The target is a GCN5-related N-acetyltransferase from Pseudomonadota: MLKNANLTITAWDGEILVGISRSLTDFAYVAYLADLAVDQQYQRTGIGKQLIEETKSRLRLECMIVLLAAPKANEYYGHIGFEHNPRAWTLKK

The starting binder is a nanobody: QLQLVESGGGLVQAGGSMRLSCAASGTSSILSIGWHRQAPGKQRELVAKIYLDDIDYDDSVKGRFTISRDNTKNTVYLQMNSLKVEDTAVYYCAATEYSSGFRLYWGQGTQVTVSS

A model of the two together, with the target as the first chain:
Amino acid sequence: MLKNANLTITAWDGEILVGISRSLTDFAYVAYLADLAVDQQYQRTGIGKQLIEETKSRLRLECMIVLLAAPKANEYYGHIGFEHNPRAWTLKK
Amino acid sequence: QLQLVESGGGLVQAGGSMRLSCAASGTSSILSIGWHRQAPGKQRELVAKIYLDDIDYDDSVKGRFTISRDNTKNTVYLQMNSLKVEDTAVYYCAATEYSSGFRLYWGQGTQVTVSS
Repeated sequence: MLKNANLTITAWDGEILVGISRSLTDFAYVAYLADLAVDQQYQRTGIGKQLIEETKSRLRLECMIVLLAAPKANEYYGHIGFEHNPRAWTLKK
Repeated sequence: QLQLVESGGGLVQAGGSMRLSCAASGTSSILSIGWHRQAPGKQRELVAKIYLDDIDYDDSVKGRFTISRDNTKNTVYLQMNSLKVEDTAVYYCAATEYSSGFRLYWGQGTQVTVSS
């Protein structure tokens, strides 16, 4: 879990936390979406997409949201408007 | 305290049409409003939603269902055409507002039954 995320959006059904997104961002140029989680019973209710839209609304228009999808979730982000970017590079620590 | 009251459900023959209404009261700050449904033995799923000016439909209803909003009455509608037996479900109005995170509110649901 990212303890240093500086943009966190939560979703609630009554007192139950049903969704969360955690991002690291300068609000202007880039936001790294480090965590997106939706309660299993709520996964077909559009909460994941709304967490992304609420994240987006707090960023400047030109700010890019970036993520590394878990292999199992790789197709999901395309369906909600993300594009594959061949310029991404990772460095192993 | 957001309150949602659905109306318009009932029995309809396959191929028919039906219109659901949802009146919202108790807040001026709705982020999203729309419709979900739950068929017997299934999880509740999104049907259609308005988020700001964006409209989103489940693929299974595209071209048959239309969501619309009357801001003067704070009411959202779901026009359902070309109904199929598999559209049988309890339909729930759902809305969100932002208050320390975004919060989901649900109506009590209205039964839609499509007979062949």

The site spans a target strand (Ile9 to Asp13), a loop including Tyr42, Arg44 and Thr45, and a helical face from Lys49 to Arg58. All structures here are predicted, and every verdict on binding is computed from them rather than measured. Numbering is sequential along each chain, not by an antibody scheme. Each step makes swaps in the binder, starting from and compared with the best design so far.

Q: Binder Asp56, in CDR2, forms a salt bridge with target Lys49. Does D56Y tend to improve or spoil binding?

A: It improves predicted binding and is carried forward. Tyr56 rests against target Lys49 and hydrogen-bonds to Glu53, so reaching two helix residues may outweigh the lost charge pair.

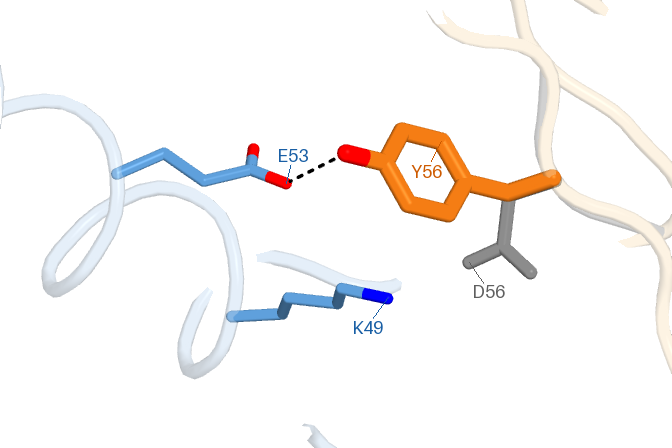
D56Y near target Lys49 and Glu53, with the old side chain gray, the new one orange and target residues blue. These views use one predicted model apiece and draw its polar contacts as dashes; the text goes by what most predictions agree on, which may be fewer bonds.

Q: Binder Leu104, in CDR3, touches target Tyr42 and Ile47 and pairs backbones with Trp12. How does L104R affect recognition?

A: Predicted recognition suffers badly, and the swap is dropped. No reliable bound arrangement emerges, perhaps because a long, charged side chain suits this nonpolar patch poorly.

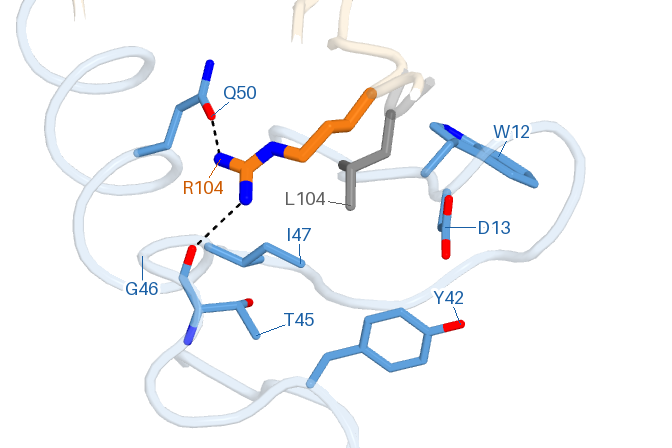
L104R with target Trp12, Tyr42 and Ile47.

Q: Binder Phe102 contacts target Ile9, Ala11, Ile47, Gln50, Leu51 and Glu54, while binder Leu104 meets target Tyr42 and Ile47. Does F102L with L104R affect binding?

A: Modelled binding weakens greatly, with no dependable placement of the binder. L104R did this alone, so F102L cannot be judged.

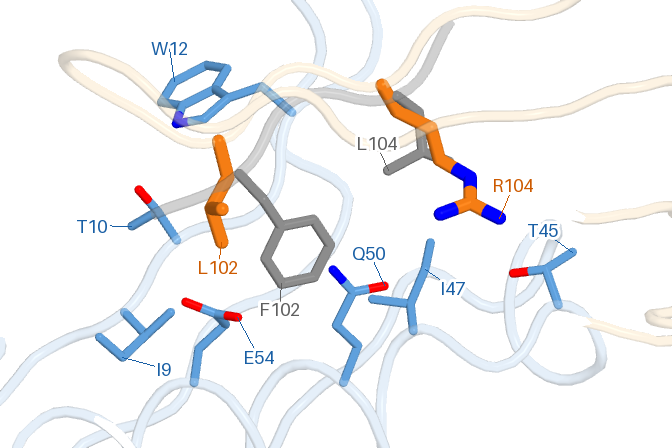
F102L and L104R laid onto the earlier design's pose, near target Ile9, Trp12 and Ile47.

Q: Binder Leu52 has no lasting target contact, and Phe102 lies between the target's strand and helix. Do L52G and F102I undermine the best design so far?

A: No, they are predicted to build on it, and both are kept. Gly52 has no steady contact either. Ile102 retains the phenylalanine's partners except target Ile47, including backbone hydrogen bonds to Thr10 and Trp12. Elsewhere, binder Lys49, Arg103 and Leu104 lose links to target Gln50, Gly14 and Ile47, respectively. Isoleucine may fit better, or glycine may relax CDR2, but the contacts do not explain the gain.

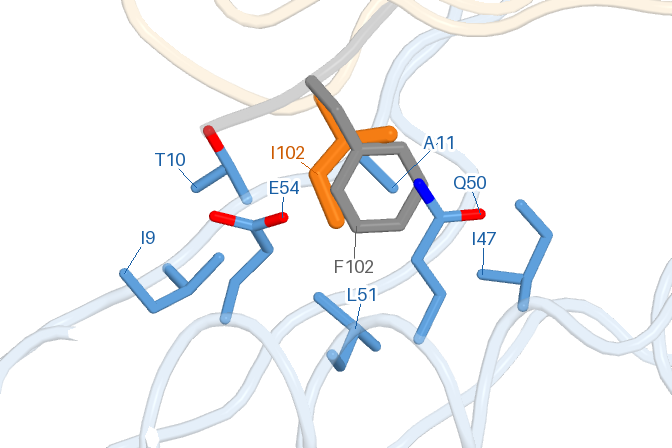
F102I among target Ile9, Ala11, Gln50, Leu51 and Glu54.

Q: Binder Lys49 grazes target Gly46 and Gln50, and binder Thr96 hydrogen-bonds to that glutamine. After K49S and T96D, how well does the nanobody bind?

A: Less well, by prediction. Ser49 makes no steady contact and Asp96 only brushes target Gln50, though binder Tyr98 and Leu104 gain contacts. The lost hydrogen bond may matter, but the swaps are not separated.

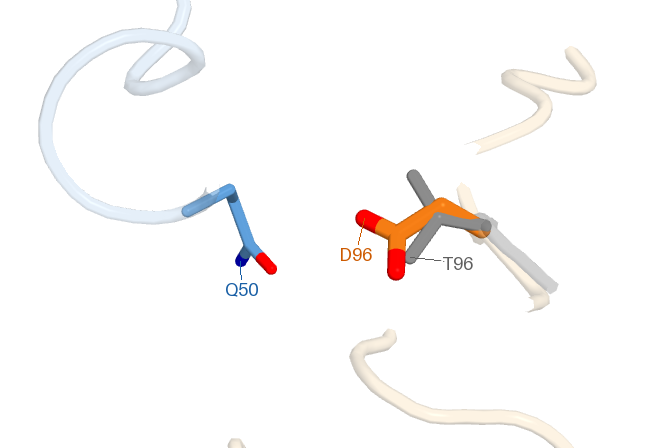
T96D beside target Gln50.

Q: Binder Leu31, in CDR1, skims target Gln50 and Glu54, while Tyr98, in CDR3, leans on target Arg58. Do L31G and Y98S improve or spoil binding?

A: They severely spoil predicted binding, leaving no trustworthy complex. Shrinking both side chains probably removes support along the helix.

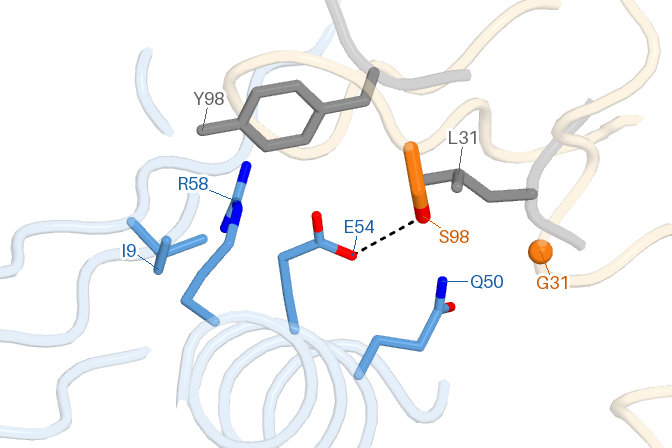
Y98S and L31G with target Gln50, Glu54 and Arg58.

Q: Binder Ile102 sits against target Ile9, Ala11, Gln50, Leu51 and Glu54. What does I102V do to recognition?

A: Computed recognition falls sharply. Val102 keeps only target Ile9 and the backbone bond to Thr10. The binder shifts, and its Leu46 and Tyr51 lose contacts too. Valine, one carbon smaller, seems too short to span strand and helix.

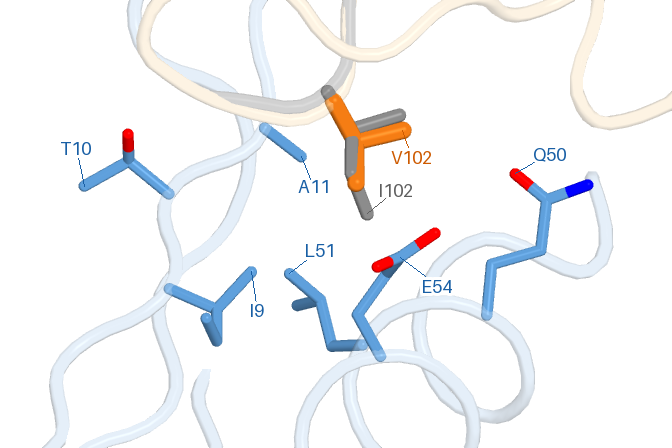
I102V among target Ile9, Thr10, Ala11 and Leu51.

Q: Binder Gly101 lightly touches target Thr10 and Trp12, and binder Leu104 rests on target Tyr42. Do G101V and L104N change binding?

A: Yes, it is expected to be far weaker, and no convincing pose appears. Valine may crowd the strand, or polar asparagine may be a poor stand-in for leucine.

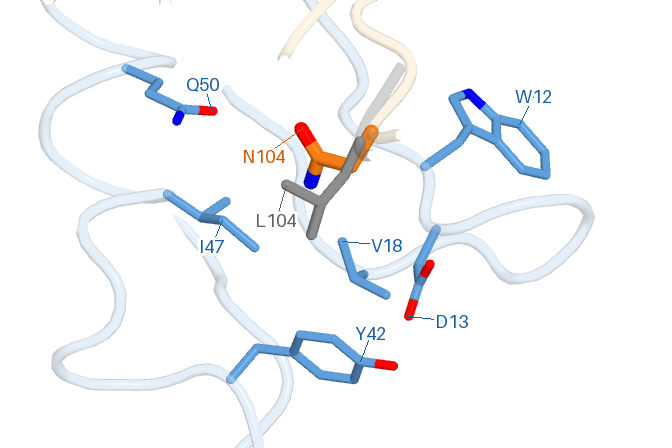
L104N near target Trp12, Tyr42 and Ile47.

Q: Binder Lys49 just reaches target Gly46 and Gln50, and binder Tyr98 lies against target Arg58. Do K49L and Y98N undermine the best design so far?

A: Yes, predicted binding drops. Leu49 grazes target Gln50, and Asn98 trades target Arg58 for a hydrogen bond to Glu54. That bond may not repay the missing ring, though either swap could be responsible.

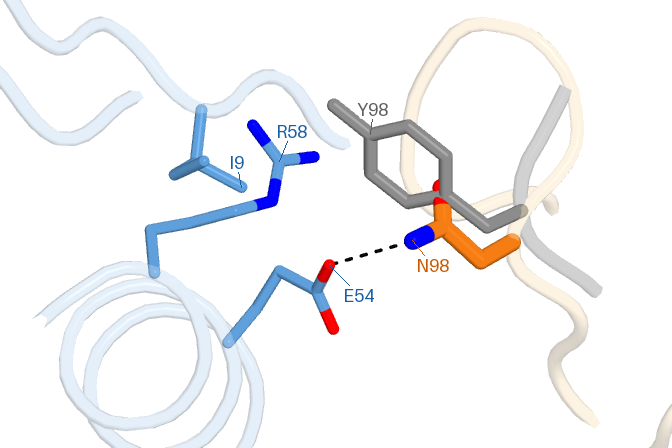
Y98N with target Ile9, Glu54 and Arg58.

Q: Binder Leu31 brushes target Gln50 and Glu54, and binder Thr96 hydrogen-bonds to that Gln50. How well does the nanobody bind after L31I and T96N?

A: Much less well, as modelled. Ile31 touches as lightly as leucine, Asn96 loses the hydrogen bond, and binder Tyr51 loses its bond to target Glu54. As with T96D, threonine's shape may be missed, but neither step isolates it.

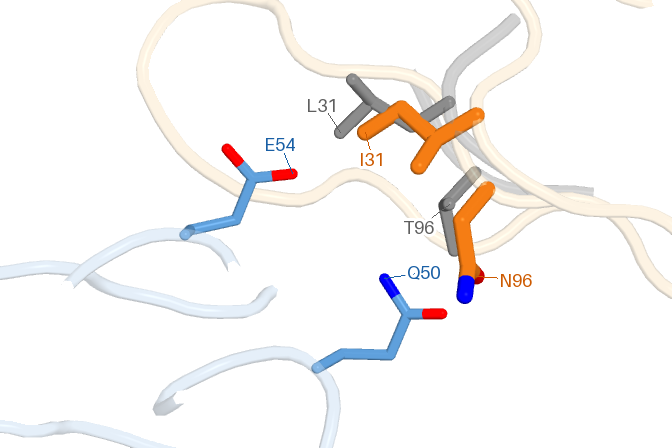
T96N and L31I beside target Gln50 and Glu54.

Q: Binder Gly101 makes only glancing contact with target Thr10 and Trp12. Does G101A tend to help or spoil binding?

A: It spoils predicted binding. Ala101 presses on target Thr10 and nearby binder residues gain contacts, so the contacts do not explain the loss. The loop may need backbone angles that glycine adopts most easily.

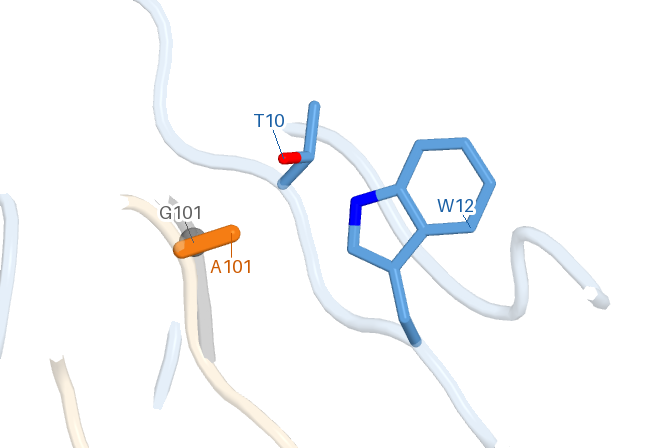
G101A beside target Thr10 and Trp12.

Q: Binder Tyr98 rests on target Arg58, and binder Ser100 skims target Thr10 and Trp12. How do Y98G and S100N affect recognition?

A: Predicted recognition suffers greatly. Gly98 has no stable contact, and Asn100 scarcely reaches target Arg58. Losing the ring is a plausible cause, though S100N may contribute.

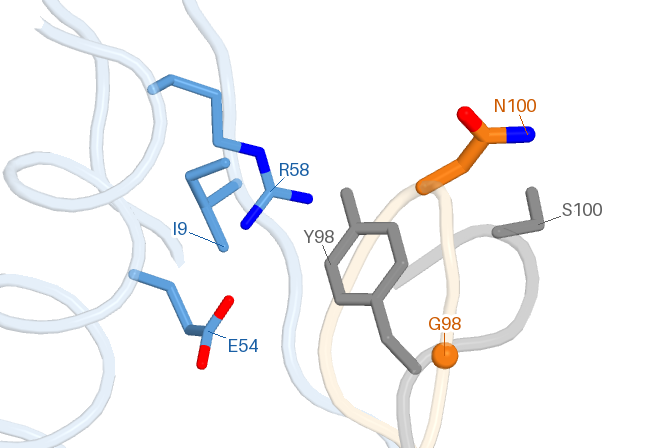
Y98G and S100N with target Ile9, Glu54 and Arg58.

Q: Does Y98S alone, replacing the binder tyrosine next to target Arg58, affect binding?

A: Yes, computed binding weakens greatly, even without the earlier L31G. Ser98 hydrogen-bonds to target Glu54, while binder Tyr51 loses its own bond there. A small polar group apparently cannot replace a broad ring against arginine.

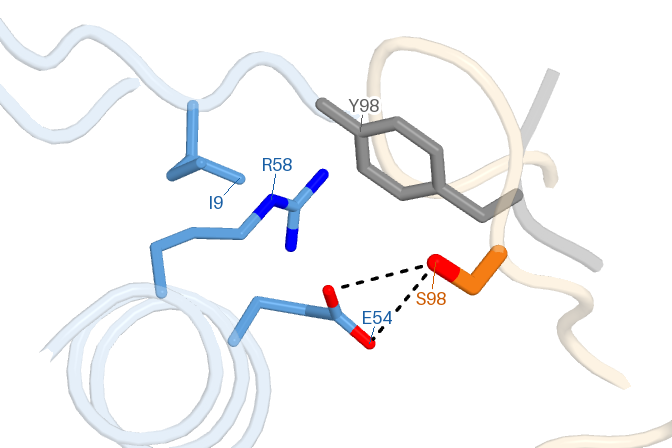
Y98S with target Ile9, Glu54 and Arg58.

Q: Binder Leu31 sits at the fringe of target Gln50 and Glu54. Does L31V undermine the best design so far?

A: No, it is predicted to keep pace, and Leu31 stays. Val31 makes the same faint contacts, which probably explains why modest trimming is tolerated.

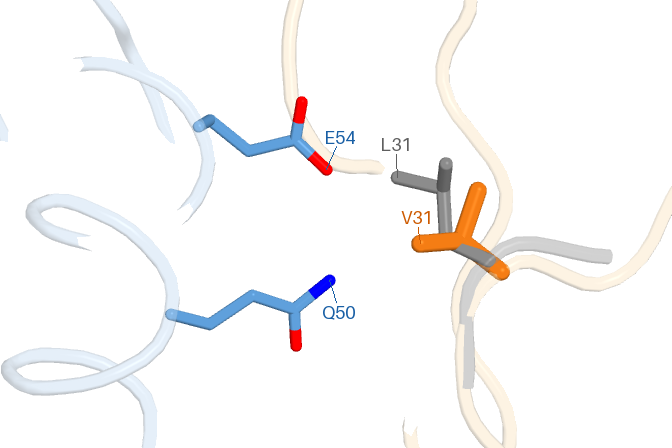
L31V near target Gln50 and Glu54.

Q: Binder Tyr98 lies along target Arg58. After Y98F, how well does the nanobody bind?

A: About as well as before, by prediction, so Tyr98 stays. Phe98 contacts target Ile9, Glu54 and Arg58, suggesting that the ring matters more than the hydroxyl.

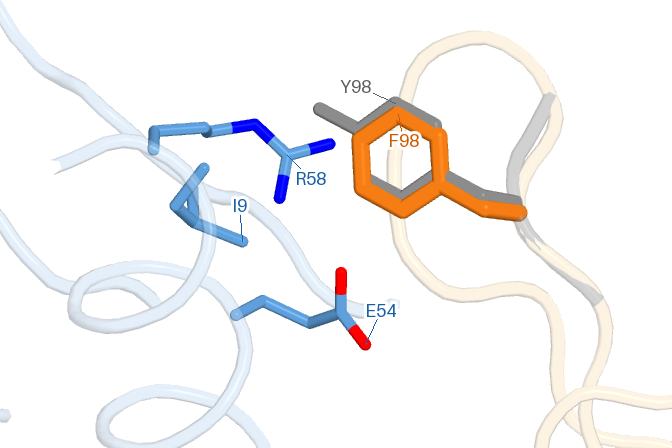
Y98F with target Ile9, Glu54 and Arg58.

Q: In the best design so far, binder Tyr56 has no steady target contact. Does Y56D improve or spoil binding?

A: It improves predicted binding and is kept, reversing D56Y. Asp56 restores the salt bridge to target Lys49. Tyrosine was favored when it touched the helix, before L52G and F102I, so the preference here seems to depend on the surrounding design.

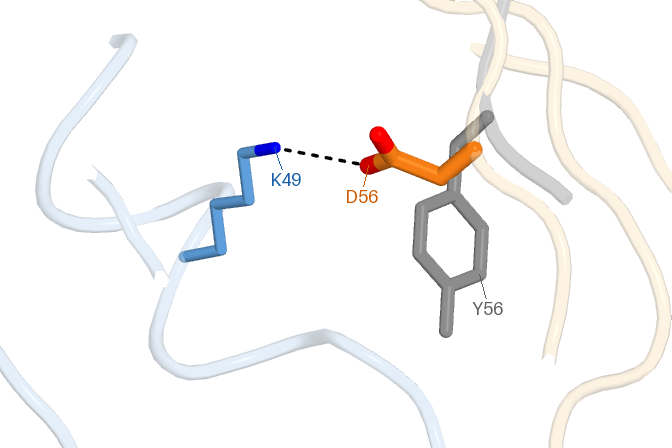
Y56D beside target Lys49.

Q: Binder Gly101 grazes target Thr10 and Trp12, and binder Leu104 meets target Trp12 and Tyr42. What do G101L and L104I do to recognition?

A: Modelled recognition suffers severely, with no reliable pose. Bulk at binder position 101 may distort the loop, in line with G101A, and isoleucine's branching near the backbone may also fit poorly.

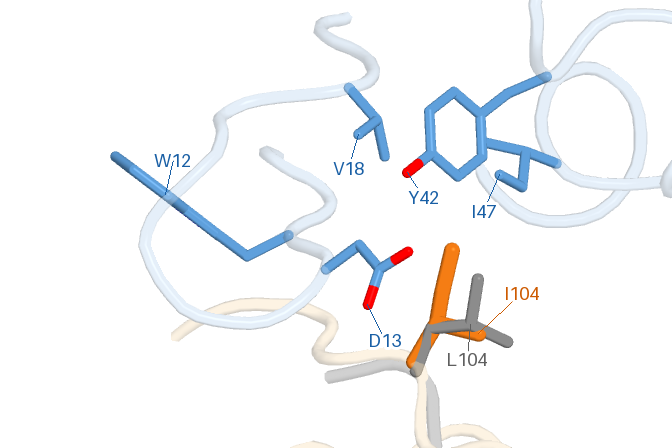
L104I near target Trp12, Tyr42 and Ile47.

The best design overall carries L52G and F102I and is predicted to bind far better than the start: QLQLVESGGGLVQAGGSMRLSCAASGTSSILSIGWHRQAPGKQRELVAKIYGDDIDYDDSVKGRFTISRDNTKNTVYLQMNSLKVEDTAVYYCAATEYSSGIRLYWGQGTQVTVSS

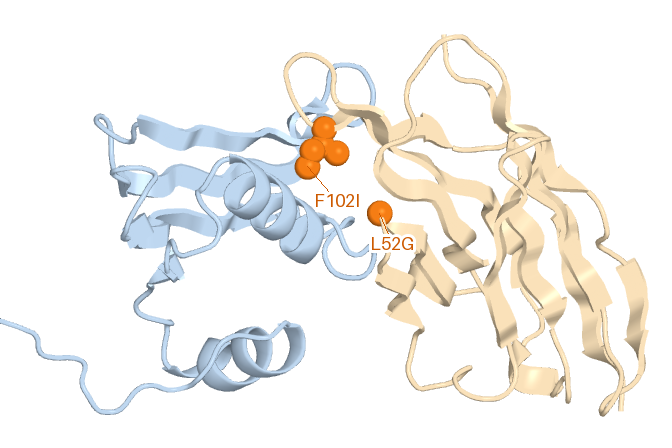
The final complex, with the target pale blue, the binder pale orange and side chains that differ from the start as orange spheres.

The predictions favor a CDR3 that pairs its backbone with target Thr10 and Trp12 and presents closely fitting nonpolar side chains. In the binder, that means isoleucine at 102 spanning strand and helix (favored together with Gly52), leucine at 104 against target Tyr42, glycine at 101, and an aromatic ring at 98 against target Arg58.

Polar partners surround this core: binder Ser32 and Thr96 with target Gln50, binder Tyr51 with target Glu54 and, in this setting, binder Asp56 with target Lys49. Framework residues, never varied here, hold target Asp13, Arg44 and Thr45. Binder position 31 tolerates valine. The predictions disfavor valine at 102, arginine at 104, a side chain at 101 and loss of the ring at 98. Other replacements of Leu104, and those of Thr96, also fare poorly, though they appear only alongside other swaps.